A tryptophan, its broad indole ring carried on a strand near the C-terminus, was the landmark of this site on a pyridoxamine 5'-phosphate oxidase family protein from Nocardioides. The binder was a nanobody of 121 residues. However plausible, the structures and binding effects described here were computed, not measured.

Target sequence: MDRTDRGQLVDLPVEECWQLLTTAPVGRIAWSTTGGPVVVPVNFVVDGRTIKIRTAAYSAMVQKADVERVAFQVDRIDEATHTGWSVLARGRAEVRYGEREDEAGPQPWPRGPRSATVVIDVDEITGRWLNPSEH

Starting nanobody: QVQLQESGGGLVQPGGSLRLSCAASGRTFIILSMSWFRQAPGKEREFVATAYFDGGSTFYADSVQGRFTVSRDNAKNTVYLQMNSLKPEDTAVYYCAIRAVPRSGPPGEYWGQGTQVTVSS

Predicted starting complex, target first:
């Protein structure tokens, strides 16, 4: 299938999806609850084919993520040029606890006495490239 | 503004070899992939090969698998296409294309001007 010949939207190869994730520091993690799906913005880093999110150990995300398949989405869309991309990763989340600094850890946040890392083992990743319309 | 410059085309006899180069220049950007396409007269442009910048992954069209090799020099933002065992059917204008995300400005697909490859006796 020739992805470069698609009109306004082009499916991205897995390799480009992973590279695009490294260009943005904020994404959205989503999971299911009995009250419906929940989506929250988070800082993240990519490590191989995993996505790591450092957060407080007591957050609702940590309490739910250890048992569920989650979705993770990142995009960047330029409204002026109507170009951009969106990447959707899916996988099983696992929670790891630690107090020591992670070399890929979050940025200027104060180091709390307790933190957790949500690790998403990605098993499916897709992406779309939005080409500009001819304005 | 990203600029692409292909080079290395020419005339060669069947069974011969050529090496194409594609150099990307311009403002700072992240290159996702560099690809080679070709277009023979009266035909649609077709995919030839891709080098991904994620760690060296490559992908080839069936028609060139085993004869063409793509490689890259990340320090120079350059991709090479080594073409061996050339056939008359490989005659075409060869285009380099990149998919890139500049540090400022929109993501985009960028194309070079093309370099002619002619395989004939």
């Amino acid at each position: 299938m020739d992805r470069t010949d698609r009109g306004q939207l082009v499916d991205l190869p897995v390799e480009e999806c992973w590279q695009l994730l490294t260009t943005a520091p904020v994404g959205r993690i989503a999971w299911s609850t009995t009250g419906g799906p929940v989506v929250v913005p988070v800082n993240f880093v990519v490590d191989g084919r995993t996505i790591k999110i450092r957060t407080a150990a007591y957050s609702a995300m940590v309490q739910k993520a250890d048992v569920e398949r989650v979705a993770f989405q990142v995009d960047r869309i330029d409204e002026a040029t109507h170009t951009g991309w969106s990447v959707l990763a899916r996988g099983r989340a696992e929670v790891r606890y630690g107090e020591r600094e992670d070399e890929a850890g979050p940025q200027p946040w104060p180091r709390g006495p307790r933190s957790a890392t949500v690790v998403i083992d990605v098993d499916e990743i897709t992406g779309r490239w939005l080409n500009p319309s001819e304005h | 503004q990203v600029q692409l410059q292909e080079s290395g085309g020419g005339l060669v006899q069947p069974g011969g070899s050529l090496r194409l180069s594609c150099a990307a220049s311009g403002r700072t950007f992240i290159i996702l992939s560099m690809s080679w396409f070709r277009q023979a007269p009266g035909k649609e442009r077709e995919f030839v090969a891709t080098a991904y910048f994620d760690g060296g992954s490559t992908f080839y069209a069936d028609s060139v698998q085993g004869r063409f090799t793509v490689s890259r020099d990340n320090a120079k933002n350059t991709v090479y296409l080594q073409m061996n065992s050339l056939k008359p059917e490989d005659t075409a204008v060869y285009y380099c294309a990149i998919r890139a995300v500049p540090r400022s400005g929109p993501p985009g697909e960028y194309w070079g001007q093309g370099t002619q490859v002619t395989v004939s006796s």

Each candidate carried swaps in the best nanobody so far, called the reference, and was compared with it. Numbering ran sequentially along each chain, without an antibody scheme.

## Candidate 1

The predicted effect of Y52→F + D54→L + A100→V on binding was an improvement, and this became the reference. The starting design had no reliable placement on the target, but this one did. In CDR2, F52 lay against target P13, E15 and E16, while L54 met target W18 and Q19 and made a backbone hydrogen bond to the latter. V100 in CDR3 only grazed target W129. Shedding a hydroxyl and a charge may have suited CDR2 to this acidic helix.

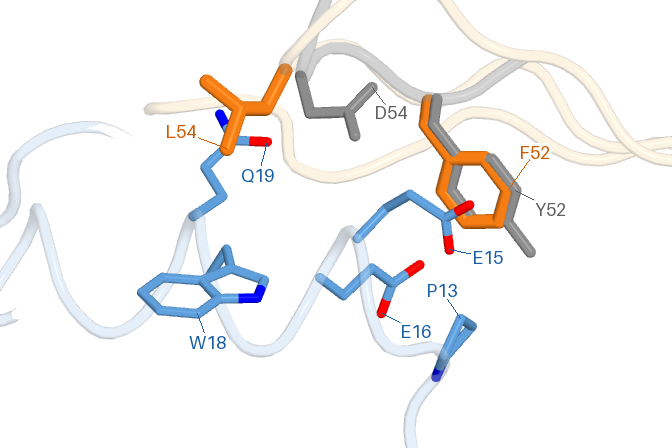
Y52→F + D54→L, with old side chains gray, new ones orange, and target P13, E15, E16, W18 and Q19 blue. Here and below, any dashes link polar atoms that lie close in one sampled model; some don't hold up in repeat predictions, and the text doesn't count them.

## Candidate 2

What L32→E + F52→Y + F53→L did to predicted binding was reduce it greatly, leaving no dependable pose. L32 in CDR1 had nestled against target E16, Q19 and L20, where a glutamate would probably face charge repulsion. Position 52 regained its hydroxyl, while F53 had merely brushed target Q19.

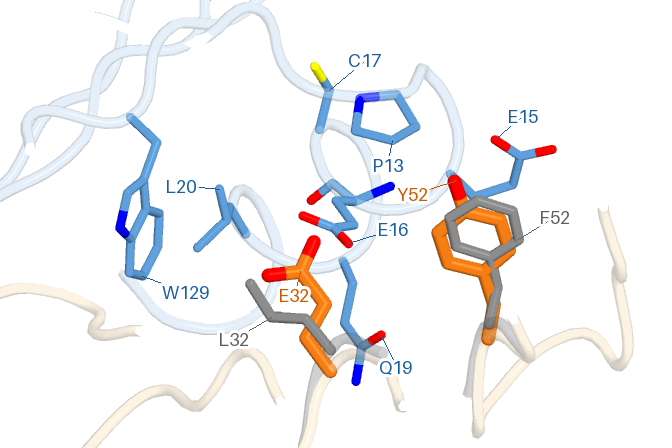
L32→E + F52→Y, laid onto the reference pose near target P13, E15, E16, Q19 and L20.

## Candidate 3

For S33→N + F52→R + P102→Q, computed affinity declined steeply. Binder S33 had hydrogen-bonded to target E16, which the F52 ring also touched, and P102 had made a backbone hydrogen bond to target R76. The variant could not be placed reliably, so each swap's share was unclear.

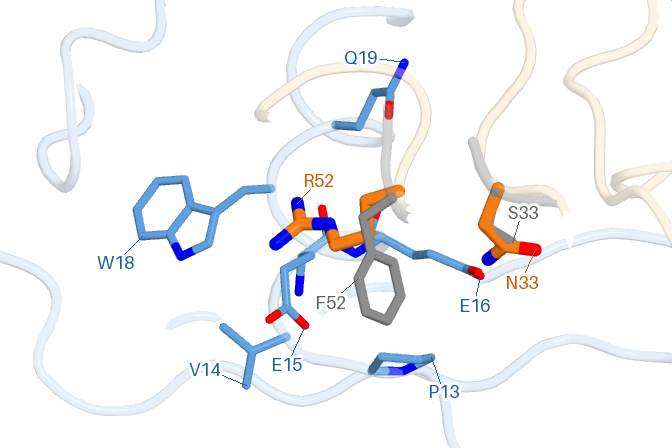
F52→R + S33→N, overlaid on the reference pose beside target P13, E15 and E16.

## Candidate 4

For L32→V + S57→N + P107→M, the modelled verdict was unfavorable and the pose uncertain. Valine may have been too short to replace L32 against the target helix. In CDR3, P107 had rested on target G84, W85 and W129, whereas S57 in CDR2 had hardly reached target E15.

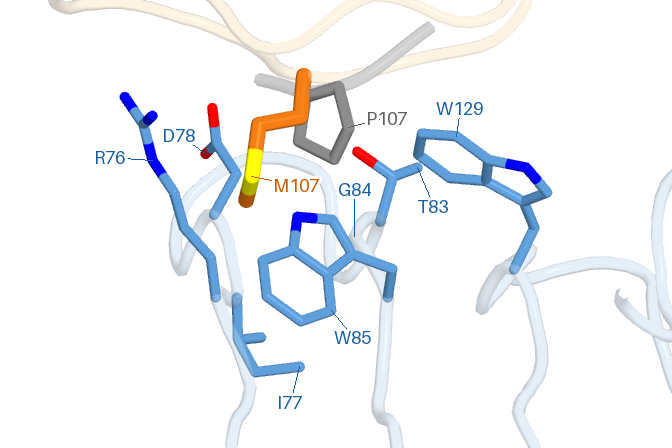
P107→M with target G84, W85, W129 and their neighbors.

## Candidate 5

I31→Q + G105→E + P107→Y made predicted binding much weaker, with no settled pose. Binder I31 and G105 had formed backbone hydrogen bonds to target Q19 and R76, respectively. Such bonds need no particular side chain, but replacing both a glycine and a proline could have reshaped CDR3.

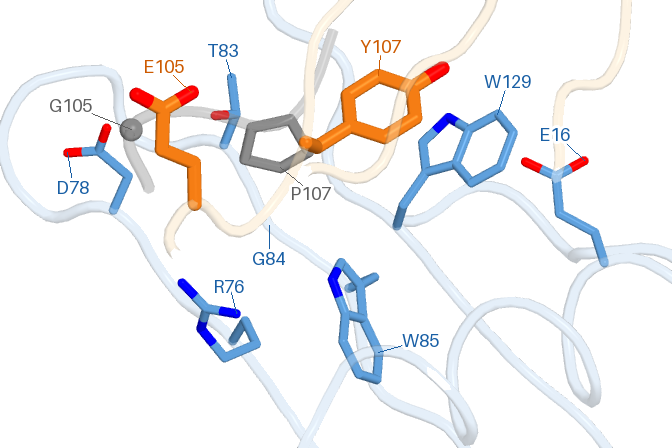
P107→Y + G105→E near target R76, D78, W85 and W129.

## Candidate 6

The computed effect of I30→D + F52→Y + G108→E was a large reduction in binding, and the placement became unreliable. Binder I30 had leaned on target T23, and G108 had skimmed target W129. Two added carboxylates perhaps suited the acidic site poorly, as might the hydroxyl at position 52.

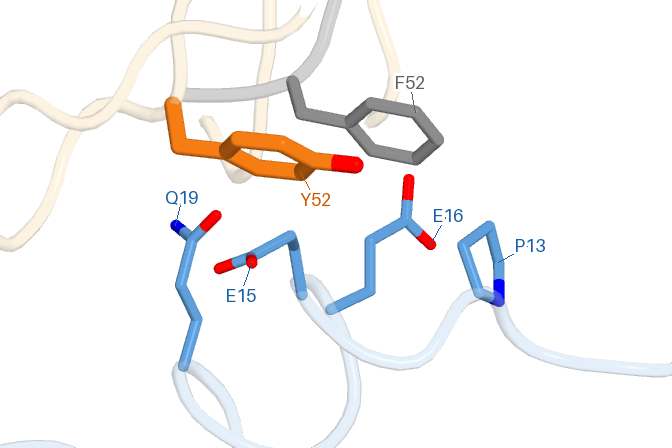
F52→Y beside target P13, E15, E16 and Q19.

## Candidate 7

F52→M + P106→N + P107→V reduced modelled binding sharply and left the pose undetermined. Three rings were removed together: F52 from the target helix, P106 from target D78 and T81, and P107 from target G84, W85 and W129. Lost packing and lost rigidity were both possible causes.

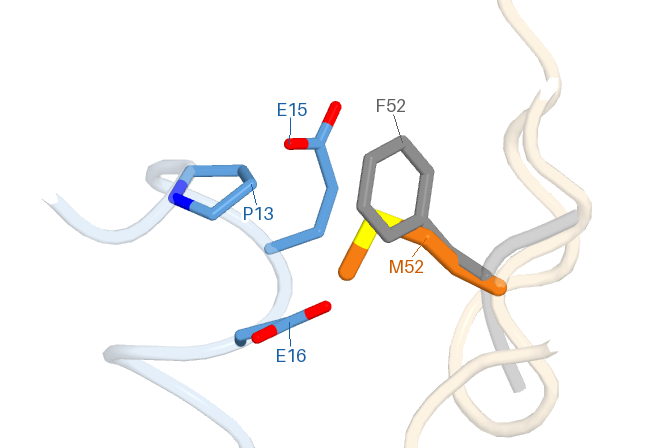
F52→M, laid onto the reference pose with target P13, E15 and E16.

## Candidate 8

For F52→R alone, predicted affinity declined greatly, and no trustworthy pose remained. Arginine might have seemed a natural partner for target E15 and E16. Yet glutamates have nonpolar stems, and together with target P13 these apparently offered a surface better matched by a phenyl ring than by a flexible cation.

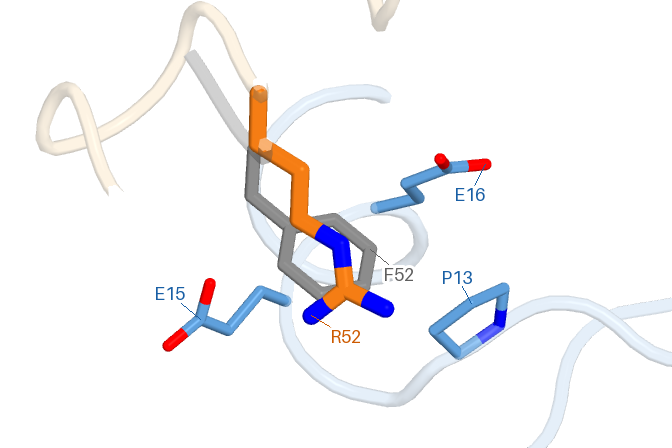
F52→R beside target P13, E15 and E16.

## Candidate 9

On S33→T + R99→P + G108→K, the computed verdict was strongly unfavorable, with no clear placement. R99 in CDR3 had formed a salt bridge with target E16 and lain against target L12 and W129. Proline could not supply that charge, and threonine's extra methyl may have disturbed the hydrogen bond from binder position 33 to the same glutamate.

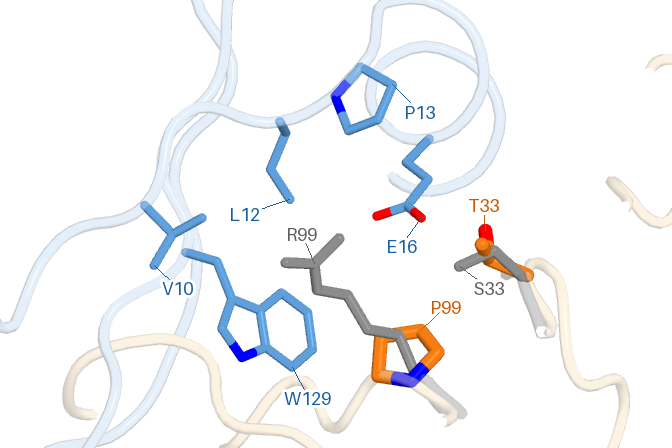
R99→P + S33→T, superposed on the reference pose near target L12, E16 and W129.

## Candidate 10

L32→F + G105→H + E109→D made expected binding far weaker and the pose doubtful. Phenylalanine kept binder position 32 hydrophobic but may have fitted poorly among target E16, Q19 and L20. Histidine could have strained the backbone that bonded to target R76. Binder E109 had only lightly touched target W129 and N131.

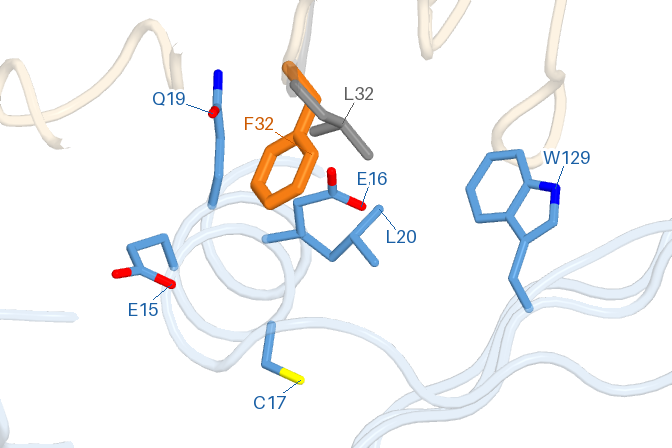
L32→F, overlaid on the reference pose among target E16, Q19 and L20.

## Candidate 11

The modelled effect of I31→V + L32→F + V101→N was a reduction in binding, without a reliable pose. Binder I31 had bonded to target Q19 through the backbone, so the likelier costs were extra bulk at position 32 and a polar amide where V101 had covered target W129.

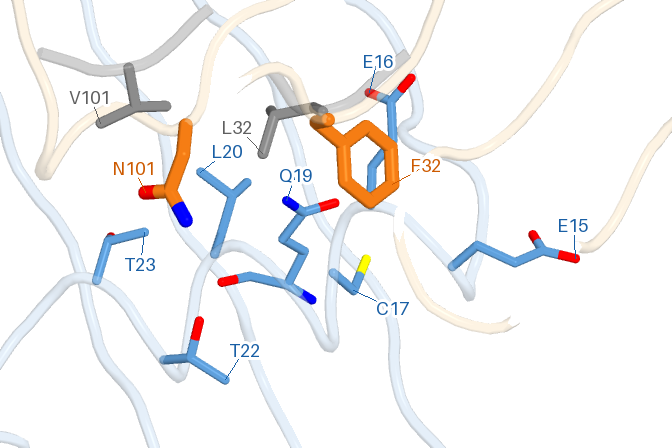
L32→F + V101→N, laid onto the reference pose near target E16, Q19, L20 and T23.

## Candidate 12

What R99→E did to predicted binding was reduce it, leaving the placement uncertain. This lone swap replaced the salt-bridge partner of target E16 with a like charge and shortened the side chain that had reached target L12 and W129. Arginine therefore appeared useful here, through charge, packing or both.

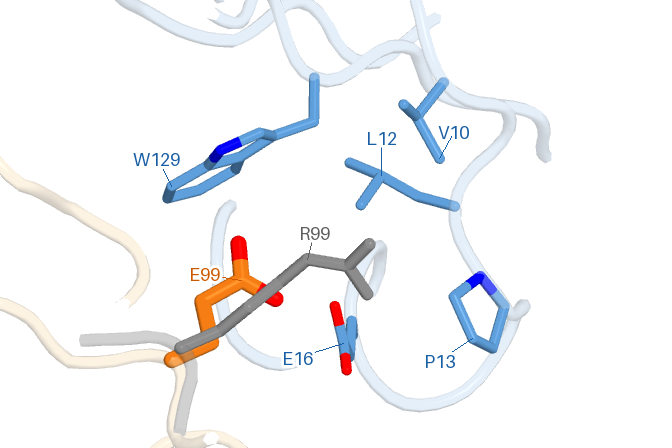
R99→E, superposed on the reference pose with target L12, E16 and W129.

## Candidate 13

For L54→G + P102→T + P107→I, computed affinity improved, giving a new reference. I107 retained proline's contacts with target W85 and W129 and traded target G84 for L12 and L20, a hydrophobic setting suited to isoleucine. Binder V101 shifted from target W129 to L20, and binder G105 gained a backbone hydrogen bond to target W85.

These gains seemingly outweighed several losses. G54 kept only its backbone bond to target Q19, T102 had no steady contact in place of the bond to target R76, and binder R99 left target L12. No swap could be credited alone.

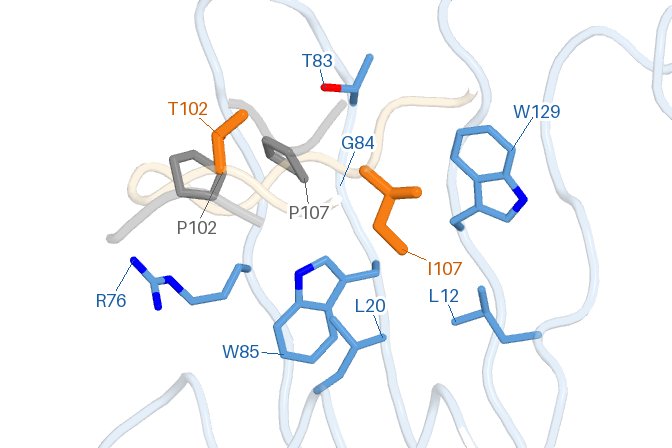
P107→I + P102→T with target L12, L20, R76, W85 and W129.

## Candidate 14

For S33→T + F52→A + S104→T, the predicted verdict was heavily unfavorable and the pose unresolved. Alanine probably left bare the target surface at P13, E15 and E16 that F52 had covered. The hydrogen bond from binder S33 to target E16 was also at risk, while S104 had scarcely met target R76.

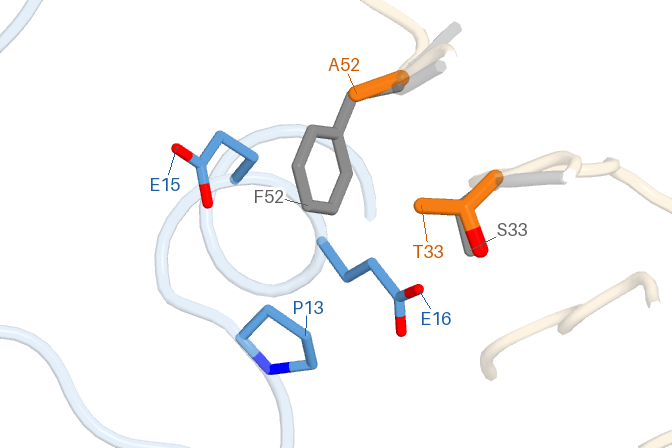
F52→A + S33→T, laid onto the reference pose beside target P13, E15 and E16.

## Candidate 15

L32→F + F53→Y + P106→S made modelled binding much weaker, with no dependable placement. Binder F53 had only grazed target Q19, as P106 had target D78 and T83. Suspicion thus fell on replacing the well-packed L32, although that swap was never tested alone.

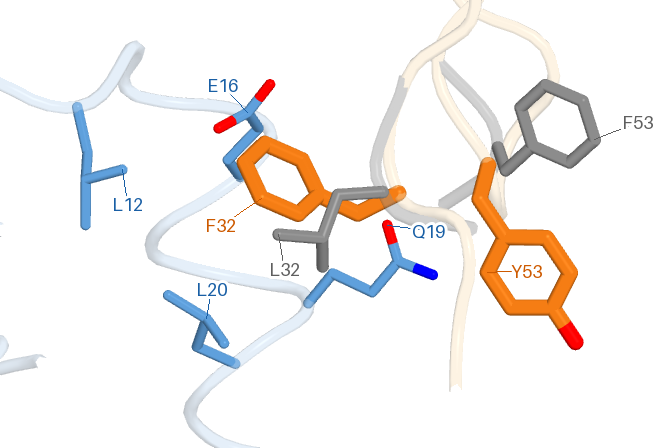
L32→F + F53→Y, overlaid on the reference pose near target L12, E16, Q19 and L20.

## Candidate 16

The predicted effect of P106→L was a large improvement, and it was carried forward. Where proline had just brushed target D78 and T83, leucine lay against target R76 and D78. Binder V101 also moved from target L20 to T23. Leucine's longer reach plausibly covered the carbon portions of the charged side chains, though a freer backbone may have helped too.

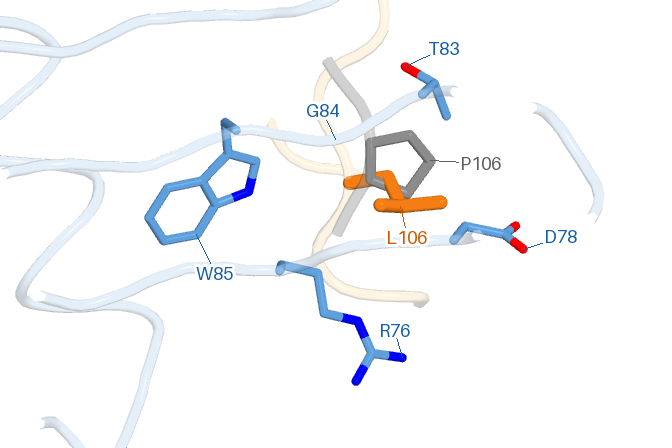
P106→L beside target R76, D78, T83, G84 and W85.

## Candidate 17

F53→W + G54→L + G108→R improved computed binding, and all three swaps were kept. L54 regained its packing against target W18 and Q19 while preserving the backbone hydrogen bond. W53, like the phenylalanine before it, only skimmed target Q19, and R108 grazed target W129 and P132 where glycine had made no steady contact. Restored packing was the likeliest explanation, but it was not isolated.

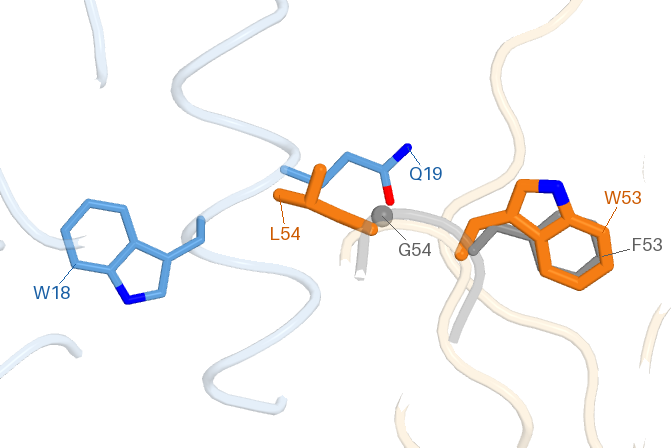
G54→L + F53→W with target W18 and Q19.

## The resulting design

Candidate 17 was the best overall, with a confidently modelled interface and far better predicted binding than the start.

Final sequence: QVQLQESGGGLVQPGGSLRLSCAASGRTFIILSMSWFRQAPGKEREFVATAFWLGGSTFYADSVQGRFTVSRDNAKNTVYLQMNSLKPEDTAVYYCAIRVVTRSGLIREYWGQGTQVTVSS

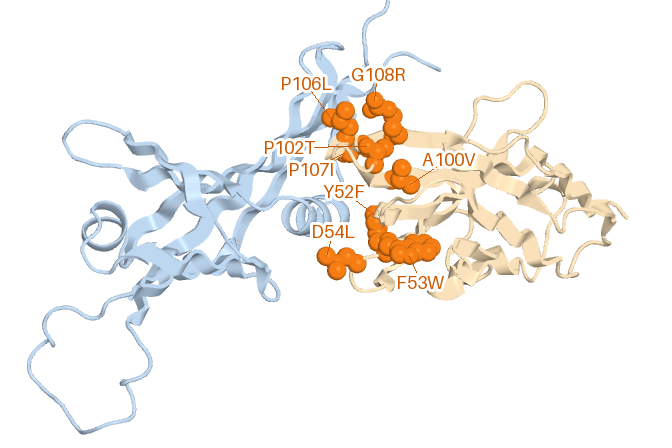
The whole final complex, with the target pale blue, the binder pale orange, and side chains differing from the start as orange spheres.

The predictions favored a binder that engaged both the target's helix and its strands. On the helix, target E16 received a hydrogen bond from the binder's small S33 and a salt bridge from its long, cationic R99. Nonpolar binder side chains surrounded these: phenylalanine at 52 over target P13, E15 and E16, leucine at 32 against target E16, Q19 and L20, and a less essential leucine at 54 against target W18. Backbone hydrogen bonds tied binder positions 31 and 54 to target Q19.

Toward the strands, the predictions favored aliphatic side chains in CDR3: leucine at 106 across target R76 and D78, and isoleucine at 107 among target L12, L20, W85 and W129. Binder G105 hydrogen-bonded to target W85, while binder V101 and E109 rested on target T23 and W129, respectively.

The clearest predicted liabilities were arginine at binder position 52 and glutamate at 99, each tested alone. Other replacements of binder F52, and all those of L32 or S33, appeared only in losing combinations and so carried a less certain warning. Hydrophobic character alone did not ensure a good result, but in the models even the charged parts of this target favored nonpolar side chains of suitable shape.